# Mutating a minibinder against nicotinamide-nucleotide adenylyltransferase

The binder covers a surface of helices and loops on nicotinamide-nucleotide adenylyltransferase, where a hydrophobic patch lies among charged and polar side chains.

Target sequence: MIALFIGRFQPFHKGHLEVVKRFSGEFDKIIIGIGSSQYSNTRENPFTADERKEMIERSLRGEGIDNFEIYFIPDIHDYSRWVEHVRSIVPRFDVVLARNPITLKLFKEKGFKVIRVPLFHGKNCKGRLIRKAMVSGGDWKSFLPKEVVRVIEEVKGVDRLRKLYME

Starting binder: QSVAEIMRELRALDDDELRRVFERYFRAMQRAKRSGRLSPRGRRAFNFLDDMFKVAGFDDFSYEDILNLIRGFAQYDDLRRLLEAVLNQ

The two are predicted to dock like this:
């Protein structure tokens, strides 16, 4: 059985990592779909799809997880075509792992098995709040895998995001 | 005001601001449905969103999802007029 895990991963955080860790042994493969892949260098999408892919790859390899593939899924702004759009990009999958209610609803309506993943690491481990902490100088590192922190530092991601808020 | 102009204004909002607009817009649509002021197409579009709130909250939607939903709703004249009213508050 093959799982599909879709998210924006802006950035990939400990909650996301825990989903992959908990489910990697239950499936032959986890397909990771990076959504909104065409957006970067904005307040809400600061990291490129390639940077997000690097965060995920380094974090999963650091955990000894090898049974994954990563795909870029650009937005199309048409929910009636969303499931077929995803299916045209990613390989065959059997189960959708997601938290996002739109993703769950659309795939369930098309007859896919869906699993609503829990909020691992609590309600504060969210991309939106982590990005705010990066701008404010708060504790953003504690919510991120160490390899994600390293990628953010390598691309000067904190400076990038702060500059975006100063326009 | 065109849909493109509205979406440009919304994309200038930060995440918290956009979520507040989305919540106000949802409540405006809900009131219009209760009072019979939505067209059949507008009501059907709103019911898609309303069904998700049986198991989800506003925090469960991403920034990009909110923009996509609002863009879809703004295609319907009655829903667009409600959005314009919310944005002018």
């Amino acid at each position: 059985m093959i799982a599909l895990f879709i998210g924006r991963f802006q950035p990939f955080h400990k909650g996301h990592l825990e989903v992959v860790k908990r489910f990697s042994g239950e499936f032959d493969k986890i397909i990771i779909g990076i959504g909104s892949s065409q957006y970067s260098n904005t307040r809400e999408n600061p990291f490129t799809a390639d940077e997000r892919k690097e965060m995920i790859e380094r974090s999963l390899r650091g955990e000894g997880i090898d049974n994954f593939e990563i795909y870029f899924i650009p937005d199309i702004h048409d929910y009636s075509r969303w499931v077929e759009h995803v299916r045209s990009i990613v390989p065959r999958f059997d189960v959708v792992l997601a938290r996002n209610p739109i993703t769950l609803k659309l795939f369930k309506e098309k007859g896919f098995k869906v699993i609503r993943v829990p909020l691992f690491h609590g309600k504060n481990c969210k991309g939106r709040l982590i990005r705010k902490a990066m701008v404010s100088g708060g504790d953003w590192k504690s919510f991120l895998p160490k390899e994600v922190v390293r990628v953010i530092e390598e691309v000067k991601g904190v400076d990038r995001l702060r500059k975006l808020y100063m326009e | 005001q065109s849909v493109a102009e509205i979406m440009r204004e919304l994309r200038a909002l930060d995440d918290d601001e956009l979520r507040r607009v989305f919540e106000r817009y949802f409540r405006a649509m809900q009131r219009a449905k209760r009072s019979g002021r939505l067209s059949p197409r507008g009501r059907r579009a709103f019911n898609f969103l309303d069904d998700m709130f049986k198991v989800a909250g506003f925090d469960d939607f991403s920034y990009e999802d909110i923009l996509n939903l609002i863009r879809g709703f703004a295609q319907y004249d009655d829903l667009r007029r409600l959005l314009e009213a919310v944005l002018n508050q």

All structures and outcomes here are computed, and none has been tested by experiment. Each variant is built on the incumbent, the best design so far. Mutated residues belong to the binder, and their contact partners to the target.

## 1. D59→F

Problem: Loop residue D59 forms salt bridges with target K126 and R128. Is D59→F predicted to be deleterious to binding?

Solution: Yes, severely, and the starting design stays. No reliable complex emerges, perhaps because phenylalanine puts an uncharged ring beside two positive groups.

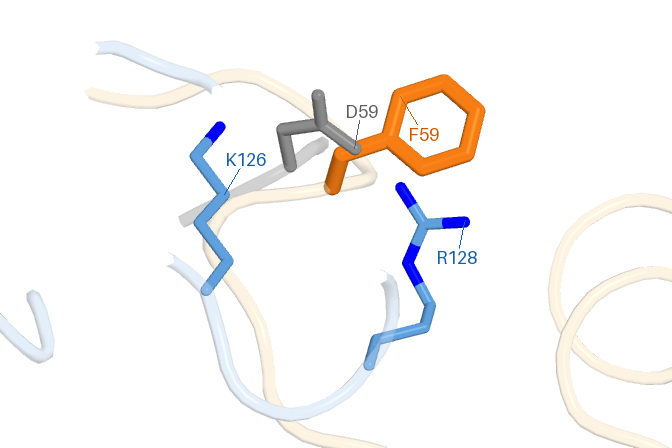
D59→F beside K126 and R128, with the old side chain gray, the new one orange and target residues blue. These views use one predicted model apiece and draw its polar contacts as dashes; the description keeps to bonds found in a majority of the models.

## 2. D77→P

Problem: D77, in helix 5, makes no lasting target contact. Determine whether D77→P retains, exceeds or falls short of the incumbent's predicted binding.

Solution: It exceeds it and becomes the incumbent. Proline makes no lasting contact either, so the contacts leave this gain unexplained.

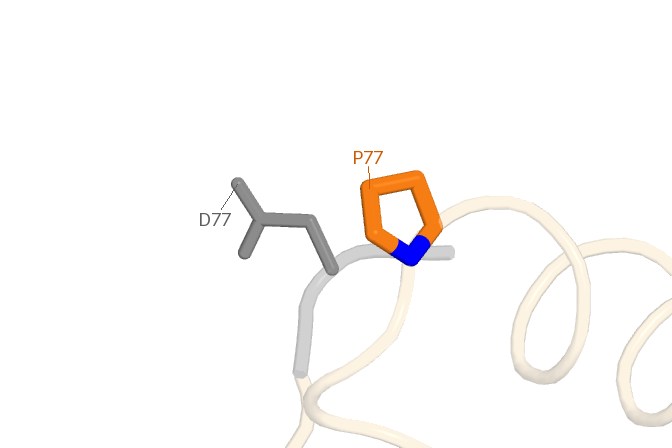
D77→P, with no target residue near enough to draw.

## 3. L69→V

Problem: L69, in helix 4, rests against target Y79 and I102. Say whether L69→V hurts or helps modelled binding.

Solution: It hurts, and leucine stays. Valine only grazes both partners, probably because it is too short to reach them well.

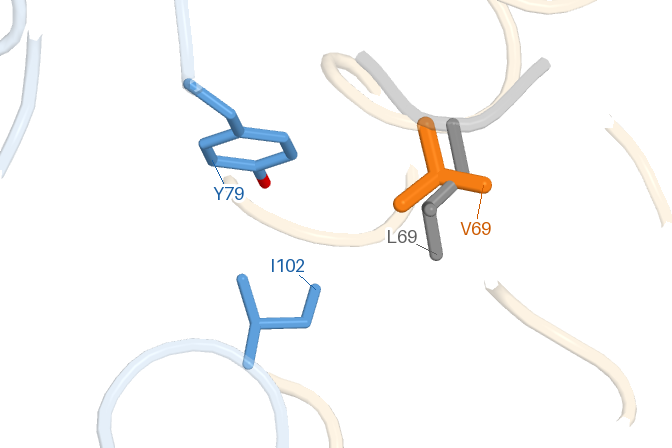
L69→V beside target Y79 and I102.

## 4. D60→Y/E64→N/D65→L

Problem: Loop residue D60 pairs with target R99 and R116 and touches P101. In helix 4, E64 meets Y39 near the like-charged D75, while D65 hydrogen-bonds to N100 and touches I102. Would D60→Y/E64→N/D65→L be expected to mature affinity?

Solution: No, predicted affinity erodes sharply, and the variant is dropped. The binder cannot be placed reliably. Removing three carboxylates may undo its polar anchoring, but no mutation is isolated.

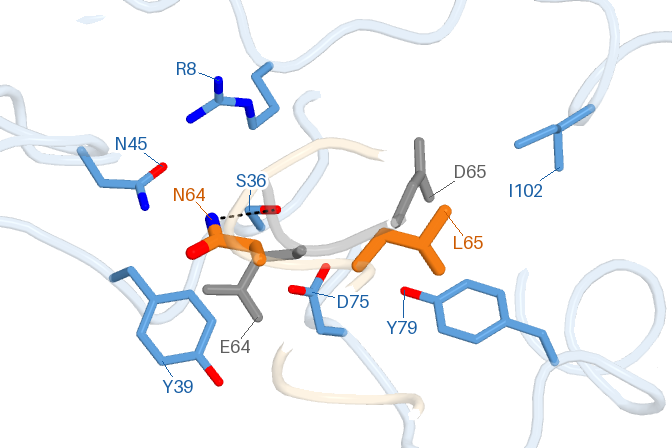
E64→N/D65→L among target residues including Y39, D75, Y79 and I102.

## 5. N68→H

Problem: N68, in helix 4, hydrogen-bonds to target H77 and lies against H77 and Y79. Is N68→H deleterious to predicted binding?

Solution: No, it is about neutral, and the incumbent stays. Histidine touches both rings without the hydrogen bond, suggesting that bond is dispensable. Binder E64 also loses contact with Y39 and D75.

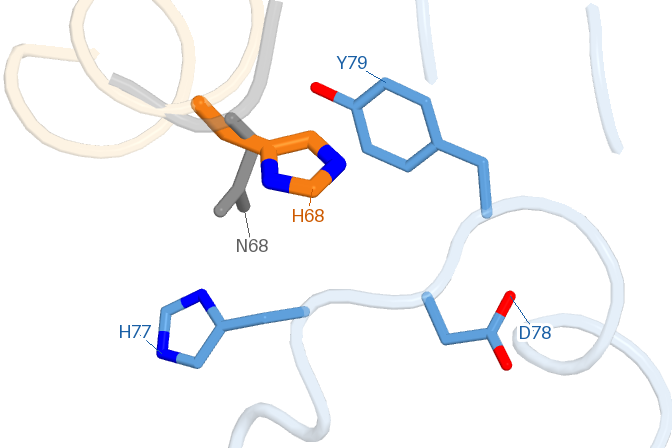
N68→H beside target H77, D78 and Y79.

## 6. D60→Q

Problem: D60 bridges target R99 and R116 from its loop. Does D60→Q retain, exceed or fall short of the incumbent's computed binding?

Solution: It falls far short and is discarded. No dependable binding arrangement is found. Glutamine is polar but neutral, which suggests that the arginines need a negative partner.

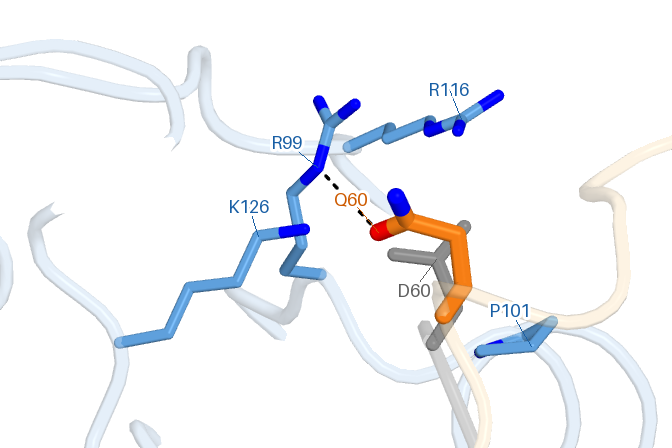
D60→Q with target R99, P101, R116 and K126.

## 7. F48→N

Problem: F48, in helix 3, lies against target K105 and L106. Say whether F48→N hurts or helps predicted binding.

Solution: It hurts and is not kept. Asparagine makes no persistent contact, and binder L69 leaves Y79, although binder D16 gains packing with K132. A small amide probably cannot cover the nonpolar surface that the ring does.

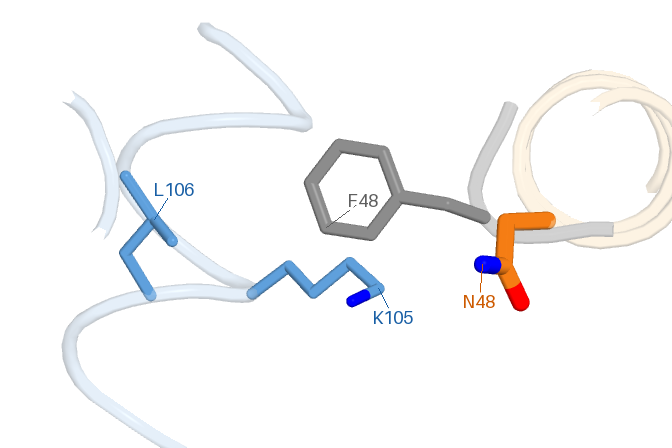
F48→N beside target K105 and L106.

## 8. F48→W

Problem: The incumbent's F48 covers target K105 and L106. Would F48→W count as affinity-maturing in the predictions?

Solution: Yes, predicted affinity improves, making this the incumbent. Tryptophan keeps both contacts and hydrogen-bonds to target E109, while binder D51 gains a salt bridge with K105. The indole likely suits this site by combining a broad ring with a hydrogen-bond donor.

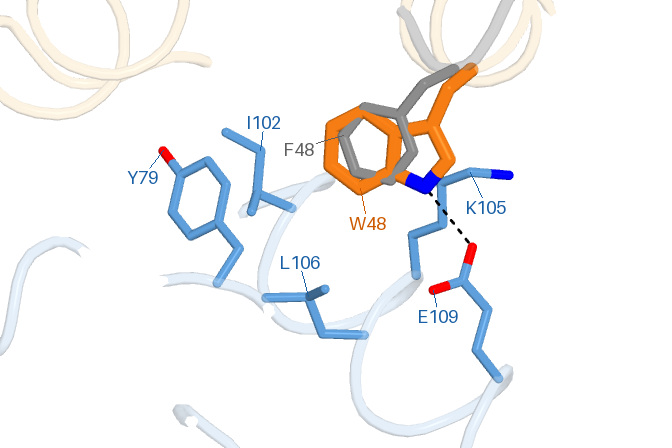
F48→W with target Y79, I102, K105, L106 and E109.

## 9. A56→Y

Problem: Loop residue A56 sits against target P101. Is A56→Y deleterious to modelled binding?

Solution: Yes, so alanine stays. Tyrosine touches P101 and R116, and some contacts appear elsewhere, but binder V55 loses its backbone hydrogen bond to R116 and binder D51 its bridge to K105. The bulky ring may displace these neighbors.

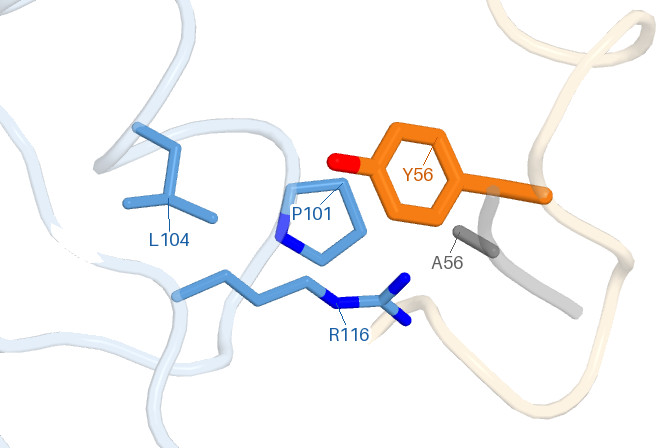
A56→Y beside target P101, L104 and R116.

## 10. D60→P

Problem: D60 touches target P101 while pairing with R99 and R116. Determine whether D60→P retains, exceeds or falls short of the incumbent's predicted binding.

Solution: It falls far short and is dropped. Proline keeps the P101 contact, but both salt bridges vanish, as does binder V55's bond to R116. Packing alone appears insufficient.

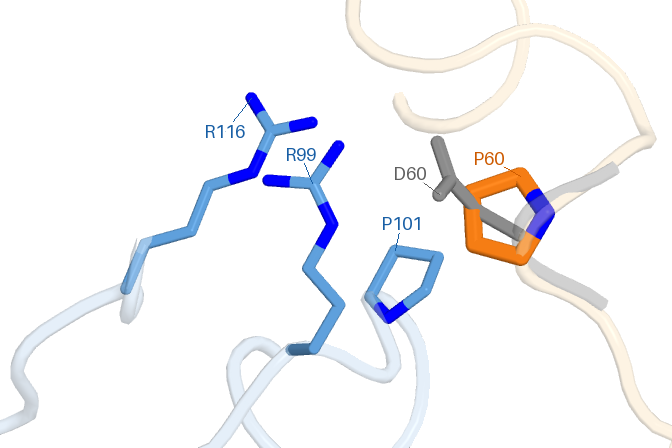
D60→P beside target R99, P101 and R116.

## 11. D60→L/F61→M/D65→N

Problem: D60 holds the same arginines, its loop neighbor F61 covers target P101 and I102, and D65 hydrogen-bonds to Y79 and N100. Say whether D60→L/F61→M/D65→N hurts or helps computed binding.

Solution: It hurts greatly, and the incumbent stands. M61 and N65 preserve their predecessors' contacts, whereas L60 touches R99 and P101 without salt bridges. That loss is the likeliest cause, given the single mutations at position 60.

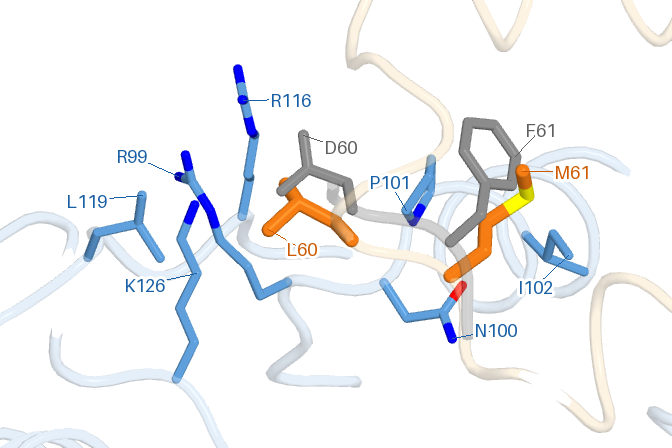
D60→L/F61→M among target residues including R99, P101, I102 and R116.

## 12. D15→E/S62→D/D65→S

Problem: D15, in helix 2, pairs with target R128 close to the like-charged E44. Loop residue S62 grazes R8 and N100, while D65 bonds to Y79 and N100 and touches I102. Would D15→E/S62→D/D65→S be expected to mature affinity?

Solution: Yes, predicted affinity rises greatly, and all three mutations carry forward. E15 keeps R128, adding a salt bridge to R131 and a backbone hydrogen bond to E44. D62 pairs with R8, and S65 keeps both hydrogen-bond partners but leaves I102. Binder D59 loses its bridge to R128. The new charge pairs plausibly drive the gain, though this variant cannot apportion credit.

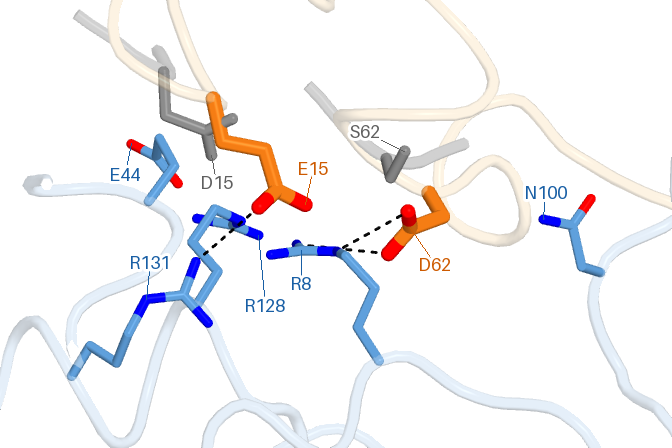
D15→E/S62→D with target R8, E44, N100, R128 and R131.

## 13. N68→I

Problem: N68 now hydrogen-bonds to target D75 and H77 and touches Y79. Is N68→I deleterious to predicted binding?

Solution: No, it is roughly neutral, and asparagine stays. Isoleucine keeps only the Y79 contact. Either the hydrogen bonds add little, or extra packing by binder W48 offsets their loss.

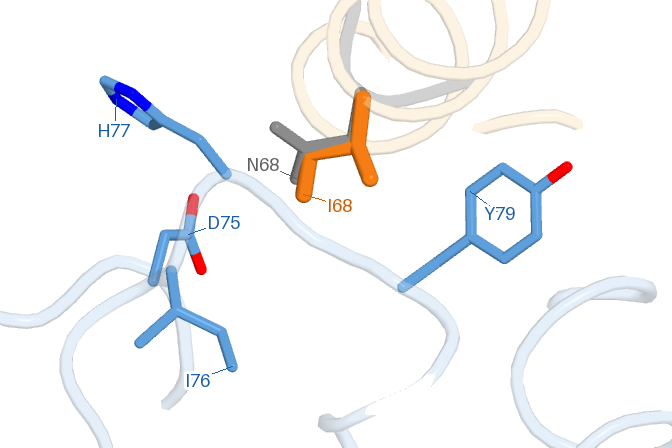
N68→I beside target D75, I76, H77 and Y79.

## 14. D62→S

Problem: Loop residue D62 forms a salt bridge with target R8. Does D62→S retain, exceed or fall short of the incumbent's modelled binding?

Solution: It falls far short, so aspartate stays. Serine merely brushes R8 and N100, and binder N68 loses its bond to D75. This reversal isolates position 62 and points to the R8 bridge as a major contributor.

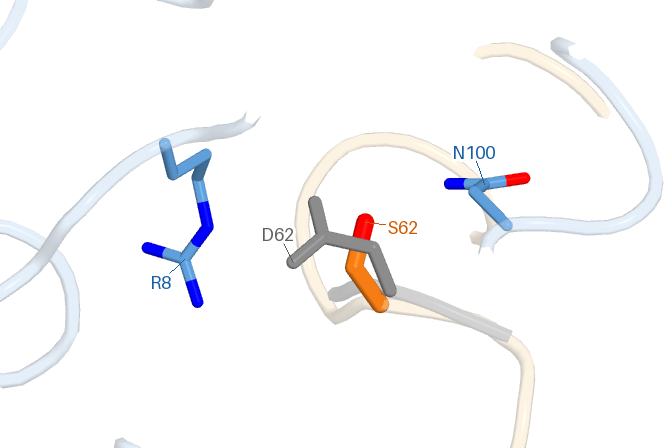
D62→S beside target R8 and N100.

## 15. V55→E/A56→S/S65→D

Problem: V55, in helix 3, makes a backbone hydrogen bond to target R116, A56 touches P101, and S65 bonds to Y79 and N100. Say whether V55→E/A56→S/S65→D hurts or helps predicted binding.

Solution: It hurts and is discarded. E55 scarcely reaches R116, while S56 and D65 keep the existing contacts and D65 adds I102. The lost R116 bond may be responsible, but the mutations' effects cannot be separated.

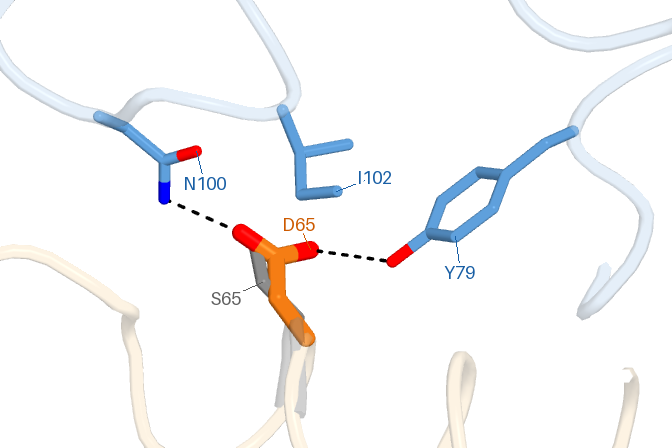
S65→D beside target Y79, N100 and I102.

## 16. D60→N/S65→V/L69→E

Problem: D60 pairs with target R99 and R116, S65 bonds to Y79 and N100, and L69 touches I102. Would D60→N/S65→V/L69→E be predicted to mature affinity?

Solution: No, computed affinity erodes badly, and the incumbent stays. No credible complex results. Neutralizing D60, removing a hydroxyl and charging a hydrophobic contact could each contribute.

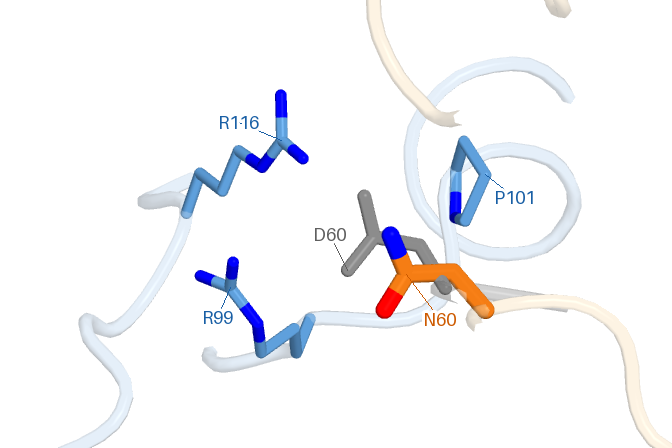
D60→N beside target R99, P101 and R116.

## 17. D60→M

Problem: D60 still bridges target R99 and R116 next to P101. Is D60→M deleterious to predicted binding?

Solution: Yes, strongly, and aspartate stays. Methionine lies against R99 and P101, but presumably cannot make up for the missing charge.

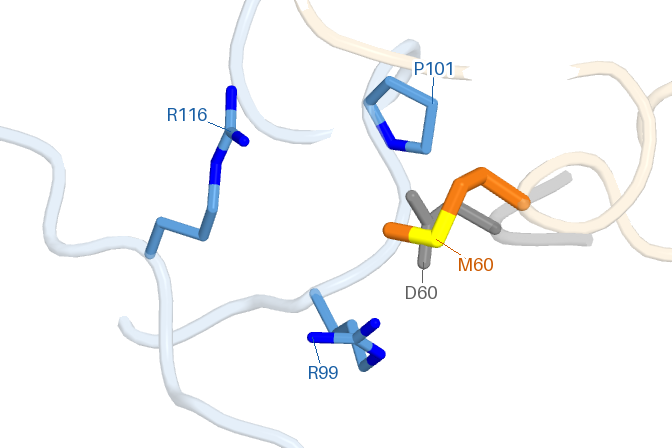
D60→M beside target R99, P101 and R116.

## 18. A56→I

Problem: A56 rests on target P101. Determine whether A56→I retains, exceeds or falls short of the incumbent's computed binding.

Solution: It falls short and is dropped. Isoleucine still touches P101, but binder V55 and D51 lose their links to R116 and K105. Tyrosine causes the same losses, suggesting limited room here.

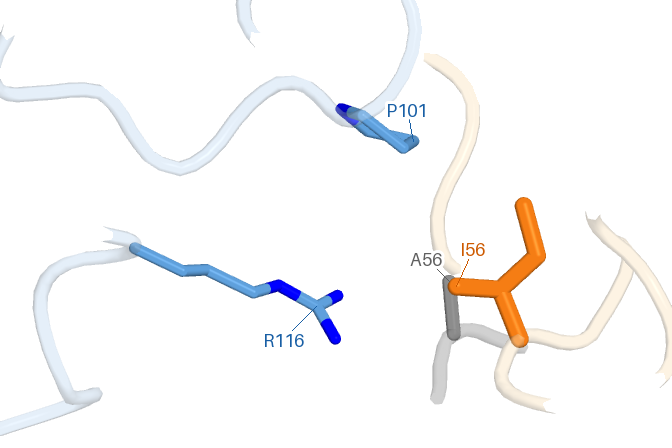
A56→I beside target P101 and R116.

## What this target wants from a binder

The best design is variant 12, which carries D15→E/F48→W/S62→D/D65→S/D77→P. Its interface is confidently modelled, and its predicted binding far exceeds that of the start.

Final binder: QSVAEIMRELRALDEDELRRVFERYFRAMQRAKRSGRLSPRGRRAFNWLDDMFKVAGFDDFDYESILNLIRGFAQYPDLRRLLEAVLNQ

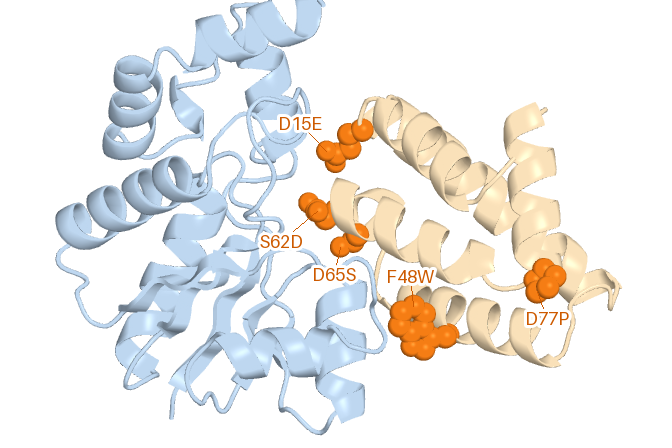
The final complex, with the target pale blue, the binder pale orange and side chains that differ from the start as orange spheres.

Above all, the predictions favor carboxylates facing the target's arginines: binder D60 against R99 and R116, and binder D62 against R8. Every variant replacing either fares far worse. Binder E15, facing R128 and R131, and S65, bonding to Y79 and N100, fit the site, although neither mutation is tested alone.

On the nonpolar surface, the predictions favor tryptophan at binder position 48, against target K105, L106 and E109, and leucine over valine at 69, beside I102. Binder M52 and F61 cover target P101 and I102, while position 56 does best with alanine. Position 68 tolerates histidine or isoleucine, and proline is favored at 77 without a lasting target contact.

The mutations to avoid are those that neutralize binder positions 60 or 62, put phenylalanine at 59, add bulk at 56, or shrink the side chains at 48 and 69.